The target is a cupin-domain protein annotated as a QdtA-type sugar 3,4-ketoisomerase. Its binding site is formed mainly by β-strands and their adjoining loops, where nonpolar side chains lie among charged and polar ones.

Target sequence: MKILQGGFFEDHRGIVSFNNLLDLNLVKRMYVIENIDKEICRAWQGHQIEKRWFVAVNGLFEIKVVKIDDFKTPSDKLESESFVLKGKSMDSLYIEEGHATSIQALEPNSKLVVFSDYNLGEIKDDYKFDSQKWKH

Starting design, a helical minibinder of 89 residues: GAEEFIERVKNSPKRREEAKNAVRIVADRFPRLRKLYENVTNRSTARALLDLAARKLSESGAKEQREIGRGLERAARRQPLKLFAILKR

Co-folded model of the target and the binder:
Amino acid sequence: MKILQGGFFEDHRGIVSFNNLLDLNLVKRMYVIENIDKEICRAWQGHQIEKRWFVAVNGLFEIKVVKIDDFKTPSDKLESESFVLKGKSMDSLYIEEGHATSIQALEPNSKLVVFSDYNLGEIKDDYKFDSQKWKH
Amino acid sequence: GAEEFIERVKNSPKRREEAKNAVRIVADRFPRLRKLYENVTNRSTARALLDLAARKLSESGAKEQREIGRGLERAARRQPLKLFAILKR
């Protein structure tokens, strides 16, 4: 897992926010997550083959990440690492294959862009685990 | 620059305490961030906390706090982990 640093430029017209480290040549698809409220936690979604890039384009998110030992019977004792992503900054969380994620918005109107290196339906790589499995 | 601001925070207990308090207040406002405040290990989390603290200080009626807020915002872009570690001391 790695943080690709983003940035912004601000003047009298407004703000241009950017990420010049995220290599779009690797990306095949993207989608945007916007939760109804801060009580919604999207956990745990795993990908054994897909790589993902997360970027908050507005608001504030906590992303928890777990490296999965065995996708068929993952241990309950795996530890998570937490990352906070904020709009304006445009830092991107790069997640290698073999991880599961928990996604929670911390402010209203938070929007998270997710990029993947596979087209929709190209592979069967969606794994769901119980939301309480790694909650400590 | 960012290094000059970091040195001012290191050498001014008043500036350091004001920045530290702003980070604490922000961390306490979000229950999930309060847990992270105690053990920040990645630059995006440190930058997010510092940016939120900078925003809070920039809304202050006190000119000195607004100046600290601008310094935090600039330094957080460059060296968020270094700055955060100084504020945790």

The binder's fourth helix lies across the target's V84 and K86, while its third helix approaches the target's E62 and L106. All structures and binding outcomes here are computed, and none has been measured. Each trial edits the parent sequence, meaning the best design so far, and is compared with it.

## Trial 1: Helix 4

The edits are R43Y, T45F, R47Y and D51N. In the parent, R43 hydrogen-bonds to target Q5, T45 to the backbone of target V84, R47 forms a salt bridge with target D91, and D51 rests against target K86. Computed binding goes down sharply, and the complex cannot be modelled reliably. Replacing polar side chains with rings probably disrupts those bonds, although no single edit can be blamed.

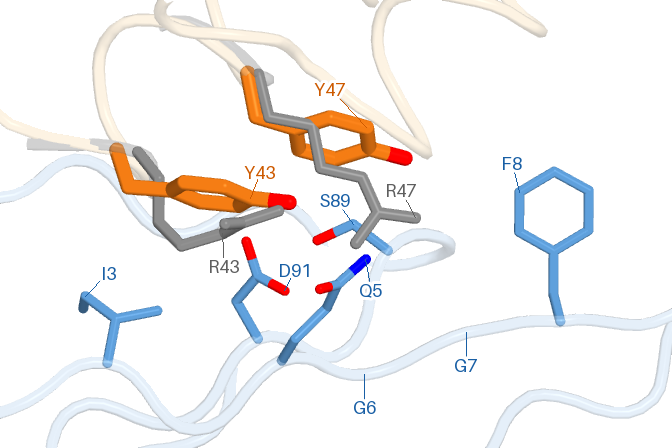
R47Y and R43Y overlaid on the parent's pose near target I3, Q5 and D91, with old side chains gray, new ones orange and target residues blue. Throughout, dashed lines are the polar contacts of just the one model drawn; some don't hold up in repeat predictions, and the text doesn't count them.

## Trial 2: Helix 3 and the preceding loop

This trial combines F30Y, R32Y, L33F and L36I. F30 touches target L60 and E107, R32 pairs with target E62, L33 meets target V84 and L106, and L36 meets target S82. The set is predicted to be strongly deleterious. No dependable pose emerges, but the loss of the positive charge facing target E62 is a plausible cause.

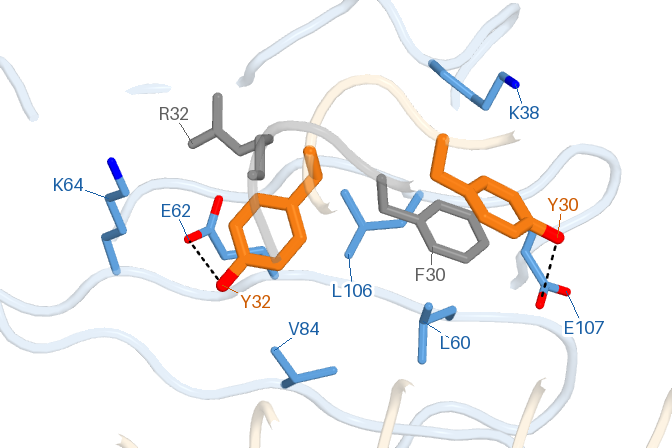
R32Y and F30Y near target L60, E62, L106 and E107.

## Trial 3: Positions 41, 43 and 52

T41I, R43F and L52M alter a threonine that grazes target E81, the arginine beside target I3 and Q5, and a leucine against target L60 and K86. They are predicted to weaken binding greatly. The binder's placement becomes uncertain, which leaves their separate effects unresolved.

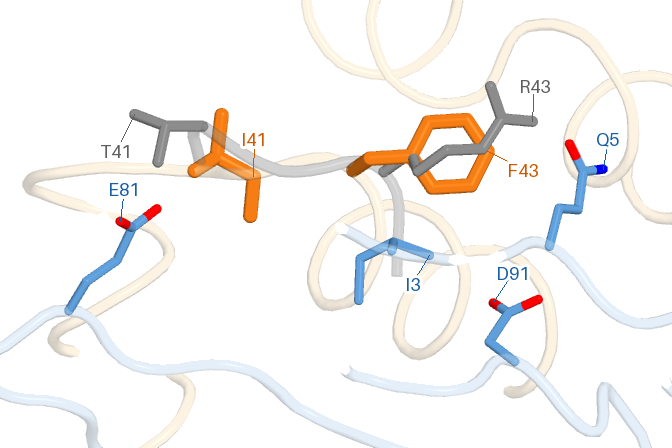
R43F and T41I with target I3, Q5, E81 and D91.

## Trial 4: Position 43

R43F is made alone, replacing the arginine that lies against target I3 and hydrogen-bonds to target Q5. It is computed to be highly unfavorable, with no reliable binding geometry. Phenylalanine could cover an isoleucine but its ring cannot donate a hydrogen bond, so the position seems to need arginine's polar, flexible reach. This edit could by itself explain trial 3.

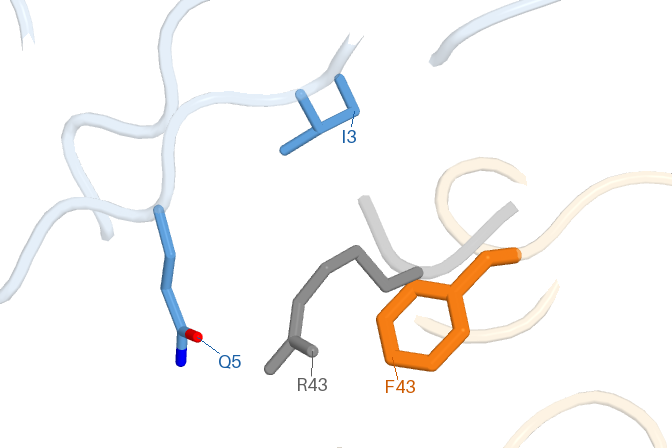
R43F beside target I3 and Q5.

## Trial 5: Positions 33, 52, 55 and 77

The edits are L33A, L52E, R55H and R77I. L33 covers target V84 and L106, L52 covers target L60 and K86, and R55 has no persistent partner. R77 touches target F8 and bonds to target Q5 through its own backbone. Computed binding falls steeply, and the pose is undetermined. Shrinking one leucine and charging the other may strip nonpolar cover from the site.

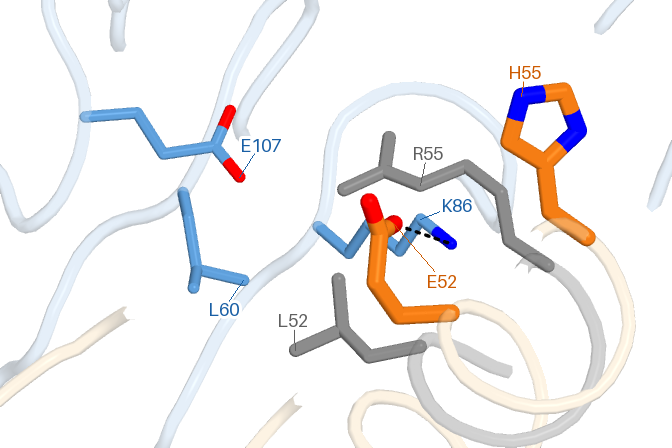
L52E and R55H near target L60, K86 and E107.

## Trial 6: Positions 43, 45 and 48

R43L, T45I and A48F replace the partner of target Q5 and two small residues against target V84. Together they are predicted to weaken binding severely, giving no trustworthy complex. Leucine and isoleucine lack hydrogen-bonding side chains, and phenylalanine may be too large where the helix runs close to the strand.

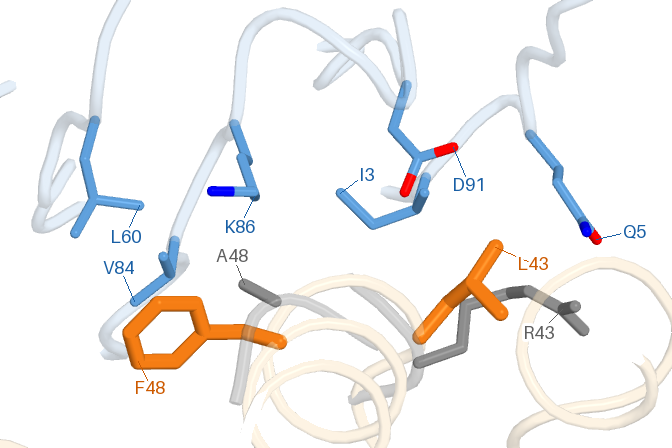
A48F and R43L near target I3, Q5, L60 and V84.

## Trial 7: Position 32

R32F changes an arginine that forms a salt bridge with target E62, hydrogen-bonds to target Q104 and touches target L106, while lying near the like charge of target K64. The edit is predicted to be strongly deleterious, and the binder has no well-defined placement. The arginine's polar bonds apparently outweigh any repulsion from the lysine, and a ring cannot replace them.

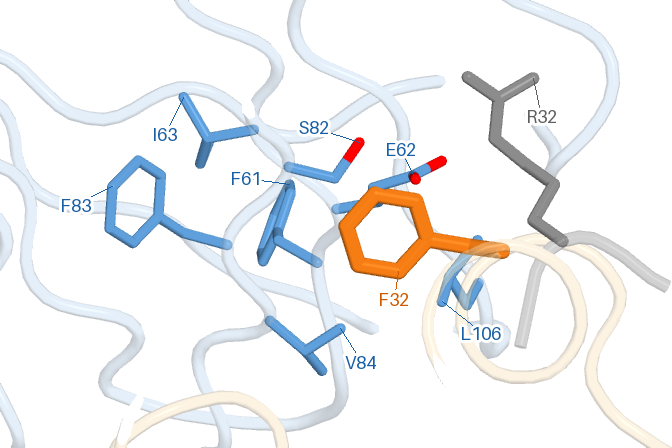
R32F overlaid on the parent's pose near target E62, V84 and L106.

## Trial 8: Positions 32, 45, 48 and 55

R32K, T45V, A48M and R55T affect the partner of target E62, two residues against target V84, and an arginine without lasting contacts. The combination is computed to be very unfavorable and yields no credible pose. Lysine keeps the charge and valine roughly keeps the shape, but valine lacks threonine's hydroxyl and methionine needs more room than alanine. Which difference matters is unknown.

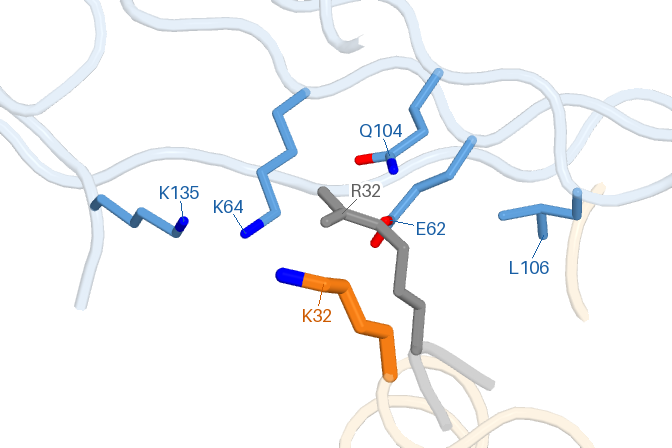
R32K overlaid on the parent's pose near target E62, K64, Q104 and L106.

## Trial 9: Positions 30, 36 and 77

The edits are F30R, L36K and R77N, at residues touching target L60 and E107, target S82, and target Q5 and F8, respectively. Computed binding drops substantially, with the docking left uncertain. Charged replacements at 30 and 36 may fit poorly along a partly nonpolar surface.

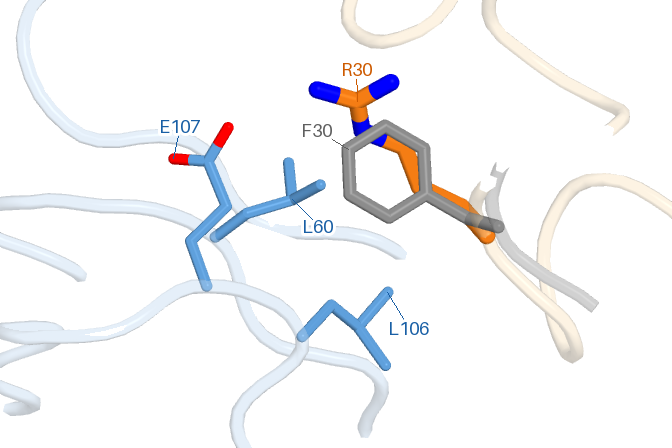
F30R overlaid on the parent's pose near target L60, L106 and E107.

## Trial 10: Positions 8, 36, 77 and 85

This trial makes R8K, L36I, R77Q and A85R. L36 touches target S82 and R77 meets target Q5 and F8, whereas R8 and A85 make no sustained contact. The set is predicted to be beneficial and becomes the parent sequence.

I36 now lies against target E62 and V84, while K8 and R85 remain unengaged. Q77 retains the backbone bond to target Q5 but leaves target F8, which binder E73 now touches while pairing with target K88. Binder F30 loses target L60 and E107, and binder L33 loses target V84. The new packing and salt bridge may outweigh these losses, though no edit is isolated. L36I also appeared in trial 2, so it probably did not drive that decline.

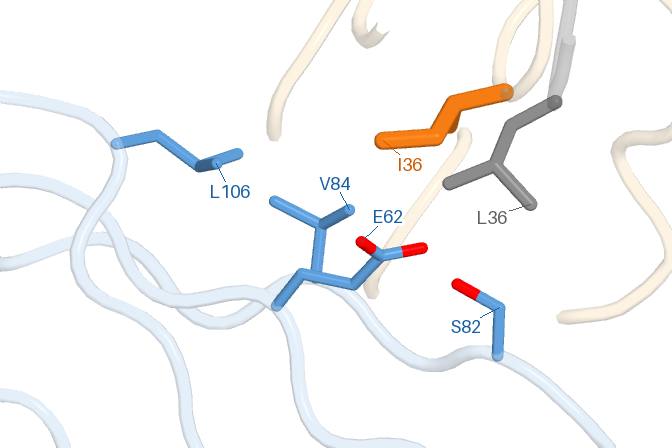
L36I with target E62, S82, V84 and L106.

## Trial 11: Positions 33, 43, 45 and 47

The edits are L33F, R43E, T45D and R47W. L33 now only brushes target L106, R43 bonds to target Q5, and T45 bonds to the target V84 backbone. R47 pairs with target D91 and bonds to the backbone of target G6 and S89. These edits are predicted to weaken binding greatly, leaving no convincing pose. Removing arginines and adding acids near target D91 plausibly turns attraction into repulsion.

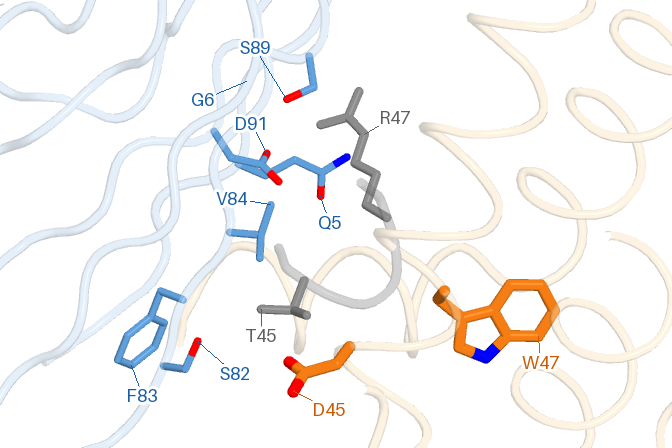
R47W and T45D overlaid on the parent's pose near target Q5, V84, S89 and D91.

## Trial 12: Positions 33, 42 and 77

L33F is joined by N42Y and Q77L. L33 lightly contacts target L106, N42 touches target F83 and bonds to the target S82 backbone, and Q77 bonds to target Q5 through its main chain. The result is computed to be highly unfavorable, and the interface cannot be placed reliably. Tyrosine may be too long to reproduce asparagine's close approach to the strand, though the other edits could contribute.

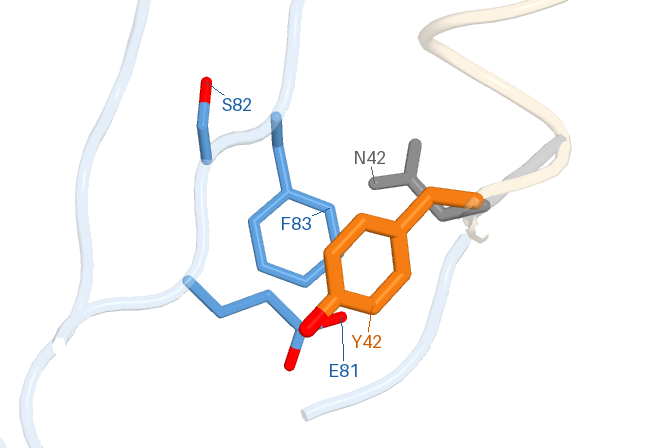
N42Y overlaid on the parent's pose beside target E81, S82 and F83.

## Trial 13: Position 55

R55D reverses the charge of a helix 4 residue with no regular target contact. Computed binding goes up, and the edit enters the parent sequence. D55 forms a salt bridge with target K86. The likely reason is that an acid complements this lysine, whereas arginine brought a like charge to its neighborhood.

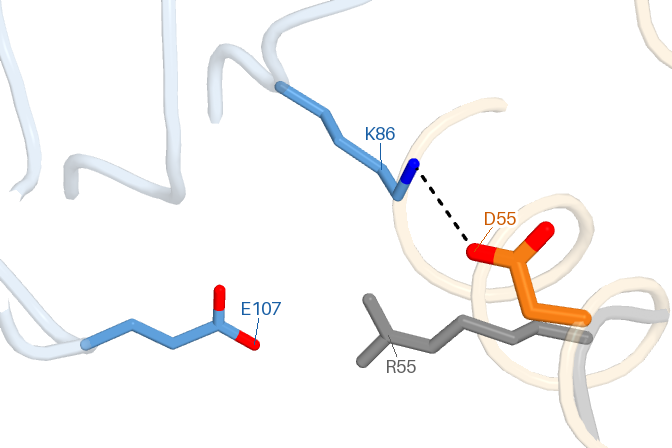
R55D near target K86 and E107.

## Trial 14: Position 55 again

D55E lengthens the side chain paired with target K86. It is predicted to be neutral, so the parent keeps D55. Glutamate forms the same salt bridge, suggesting that charge matters more here than exact length.

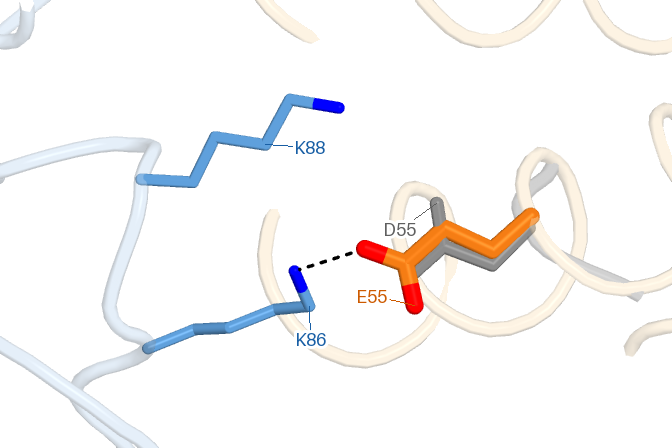
D55E with target K86 and K88.

## Trial 15: Positions 33, 42, 48 and 51

The edits are L33F, N42H, A48V and D51E. The old residues respectively graze target L106, meet target S82 and F83, touch target V84, and lie against target K86. The set is predicted to be strongly deleterious, with no secure pose. Every edit adds bulk, so crowding is a reasonable inference. L33F has accompanied large predicted losses each time, but always alongside other edits.

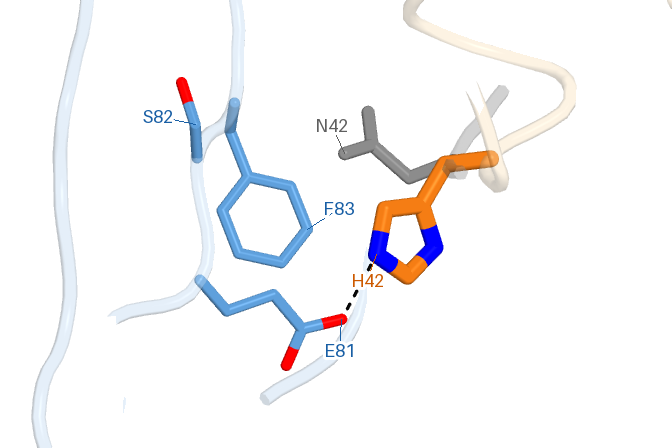
N42H beside target E81, S82 and F83.

## Trial 16: Position 62

A62S adds a hydroxyl to a binder loop residue that has no stable target contact. Computed binding is essentially unchanged, and the edit is not retained. The serine finds no partner either, consistent with a position outside the interface. Binder R43 stops resting against target Q5, at no evident cost.

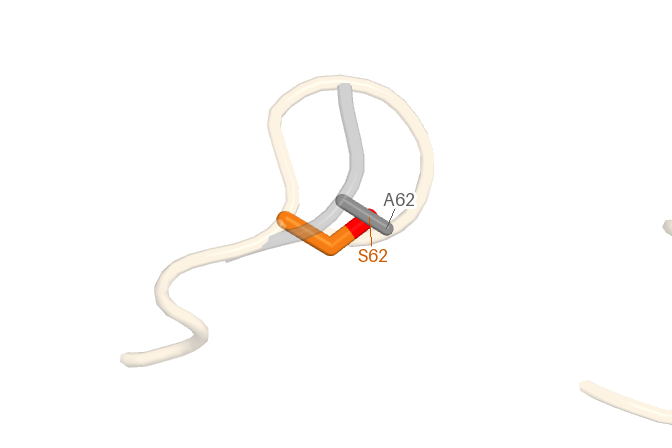
A62S, with no target residue close enough to be drawn.

## Trial 17: Positions 1, 12 and 51

G1S and S12N change loop residues without lasting target contacts, and D51Q changes the aspartate against target K86. The edits are predicted to strengthen binding and are carried forward.

S1 and N12 remain unengaged, while Q51 touches both target K86 and S89. Binder R43 moves from target Q5 to a hydrogen bond with the target I3 backbone. Binder R47 gives up the target G6 backbone to touch and bond to target Q5. Glutamine's longer reach may explain the gain, but D51Q is not tested alone.

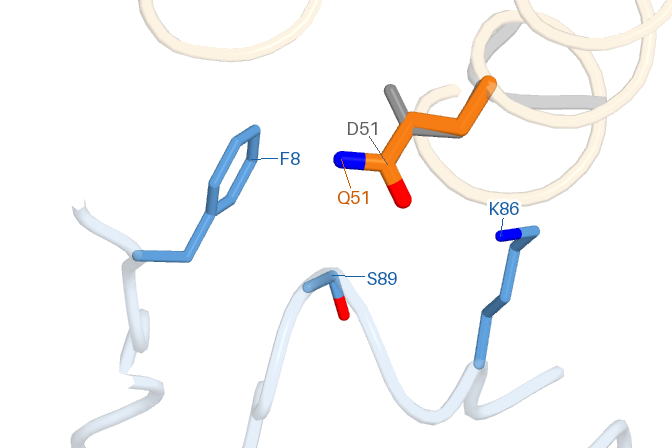
D51Q with target F8, K86 and S89.

## What the predictions favor

The best design comes from trial 17 and carries G1S, R8K, S12N, L36I, D51Q, R55D, R77Q and A85R. Its interface is modelled with confidence, and it is predicted to bind far better than the starting design.

Final sequence: SAEEFIEKVKNNPKRREEAKNAVRIVADRFPRLRKIYENVTNRSTARALLQLAADKLSESGAKEQREIGRGLERAAQRQPLKLFRILKR

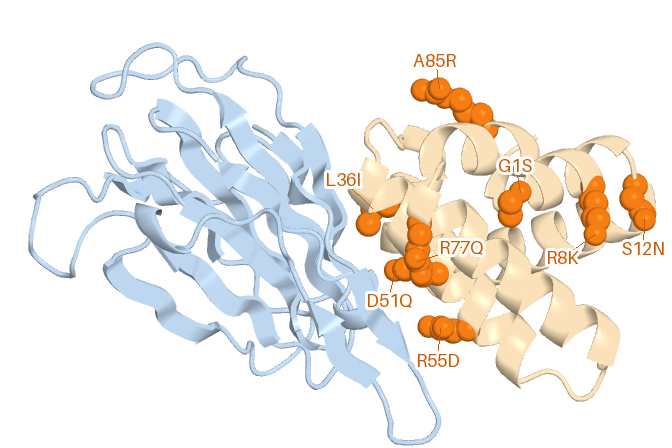
The final complex, with the target pale blue, the binder pale orange and side chains that differ from the start as orange spheres.

The predictions favor a binder whose fourth helix fits closely against the target strand around V84. Small polar residues at binder positions 42, 44 and 45 hydrogen-bond to the backbone of target S82 and V84. Binder A48 and I36 cover target V84, L52 covers target L60 and K86, and F30 meets target L106.

Around this core, the target favors matched charges and hydrogen bonds. Binder R32 pairs with target E62, R43 bonds to the target I3 backbone, and R47 engages target Q5 and D91. Target K86 and K88 suit an acid at binder position 55, where aspartate and glutamate fare alike, and binder E73 also pairs with target K88. Binder Q51 reaches target K86 and S89, while position 77 bonds to target Q5 through its backbone.

The clearest edits to avoid are phenylalanine at binder positions 32 and 43, each predicted to be strongly deleterious alone. Less certainly, because the evidence comes from combined edits, the predictions disfavor added bulk at 33, 42, 45 and 48, aromatic rings at 47, and charged replacements for the nonpolar residues at 30, 36 and 52.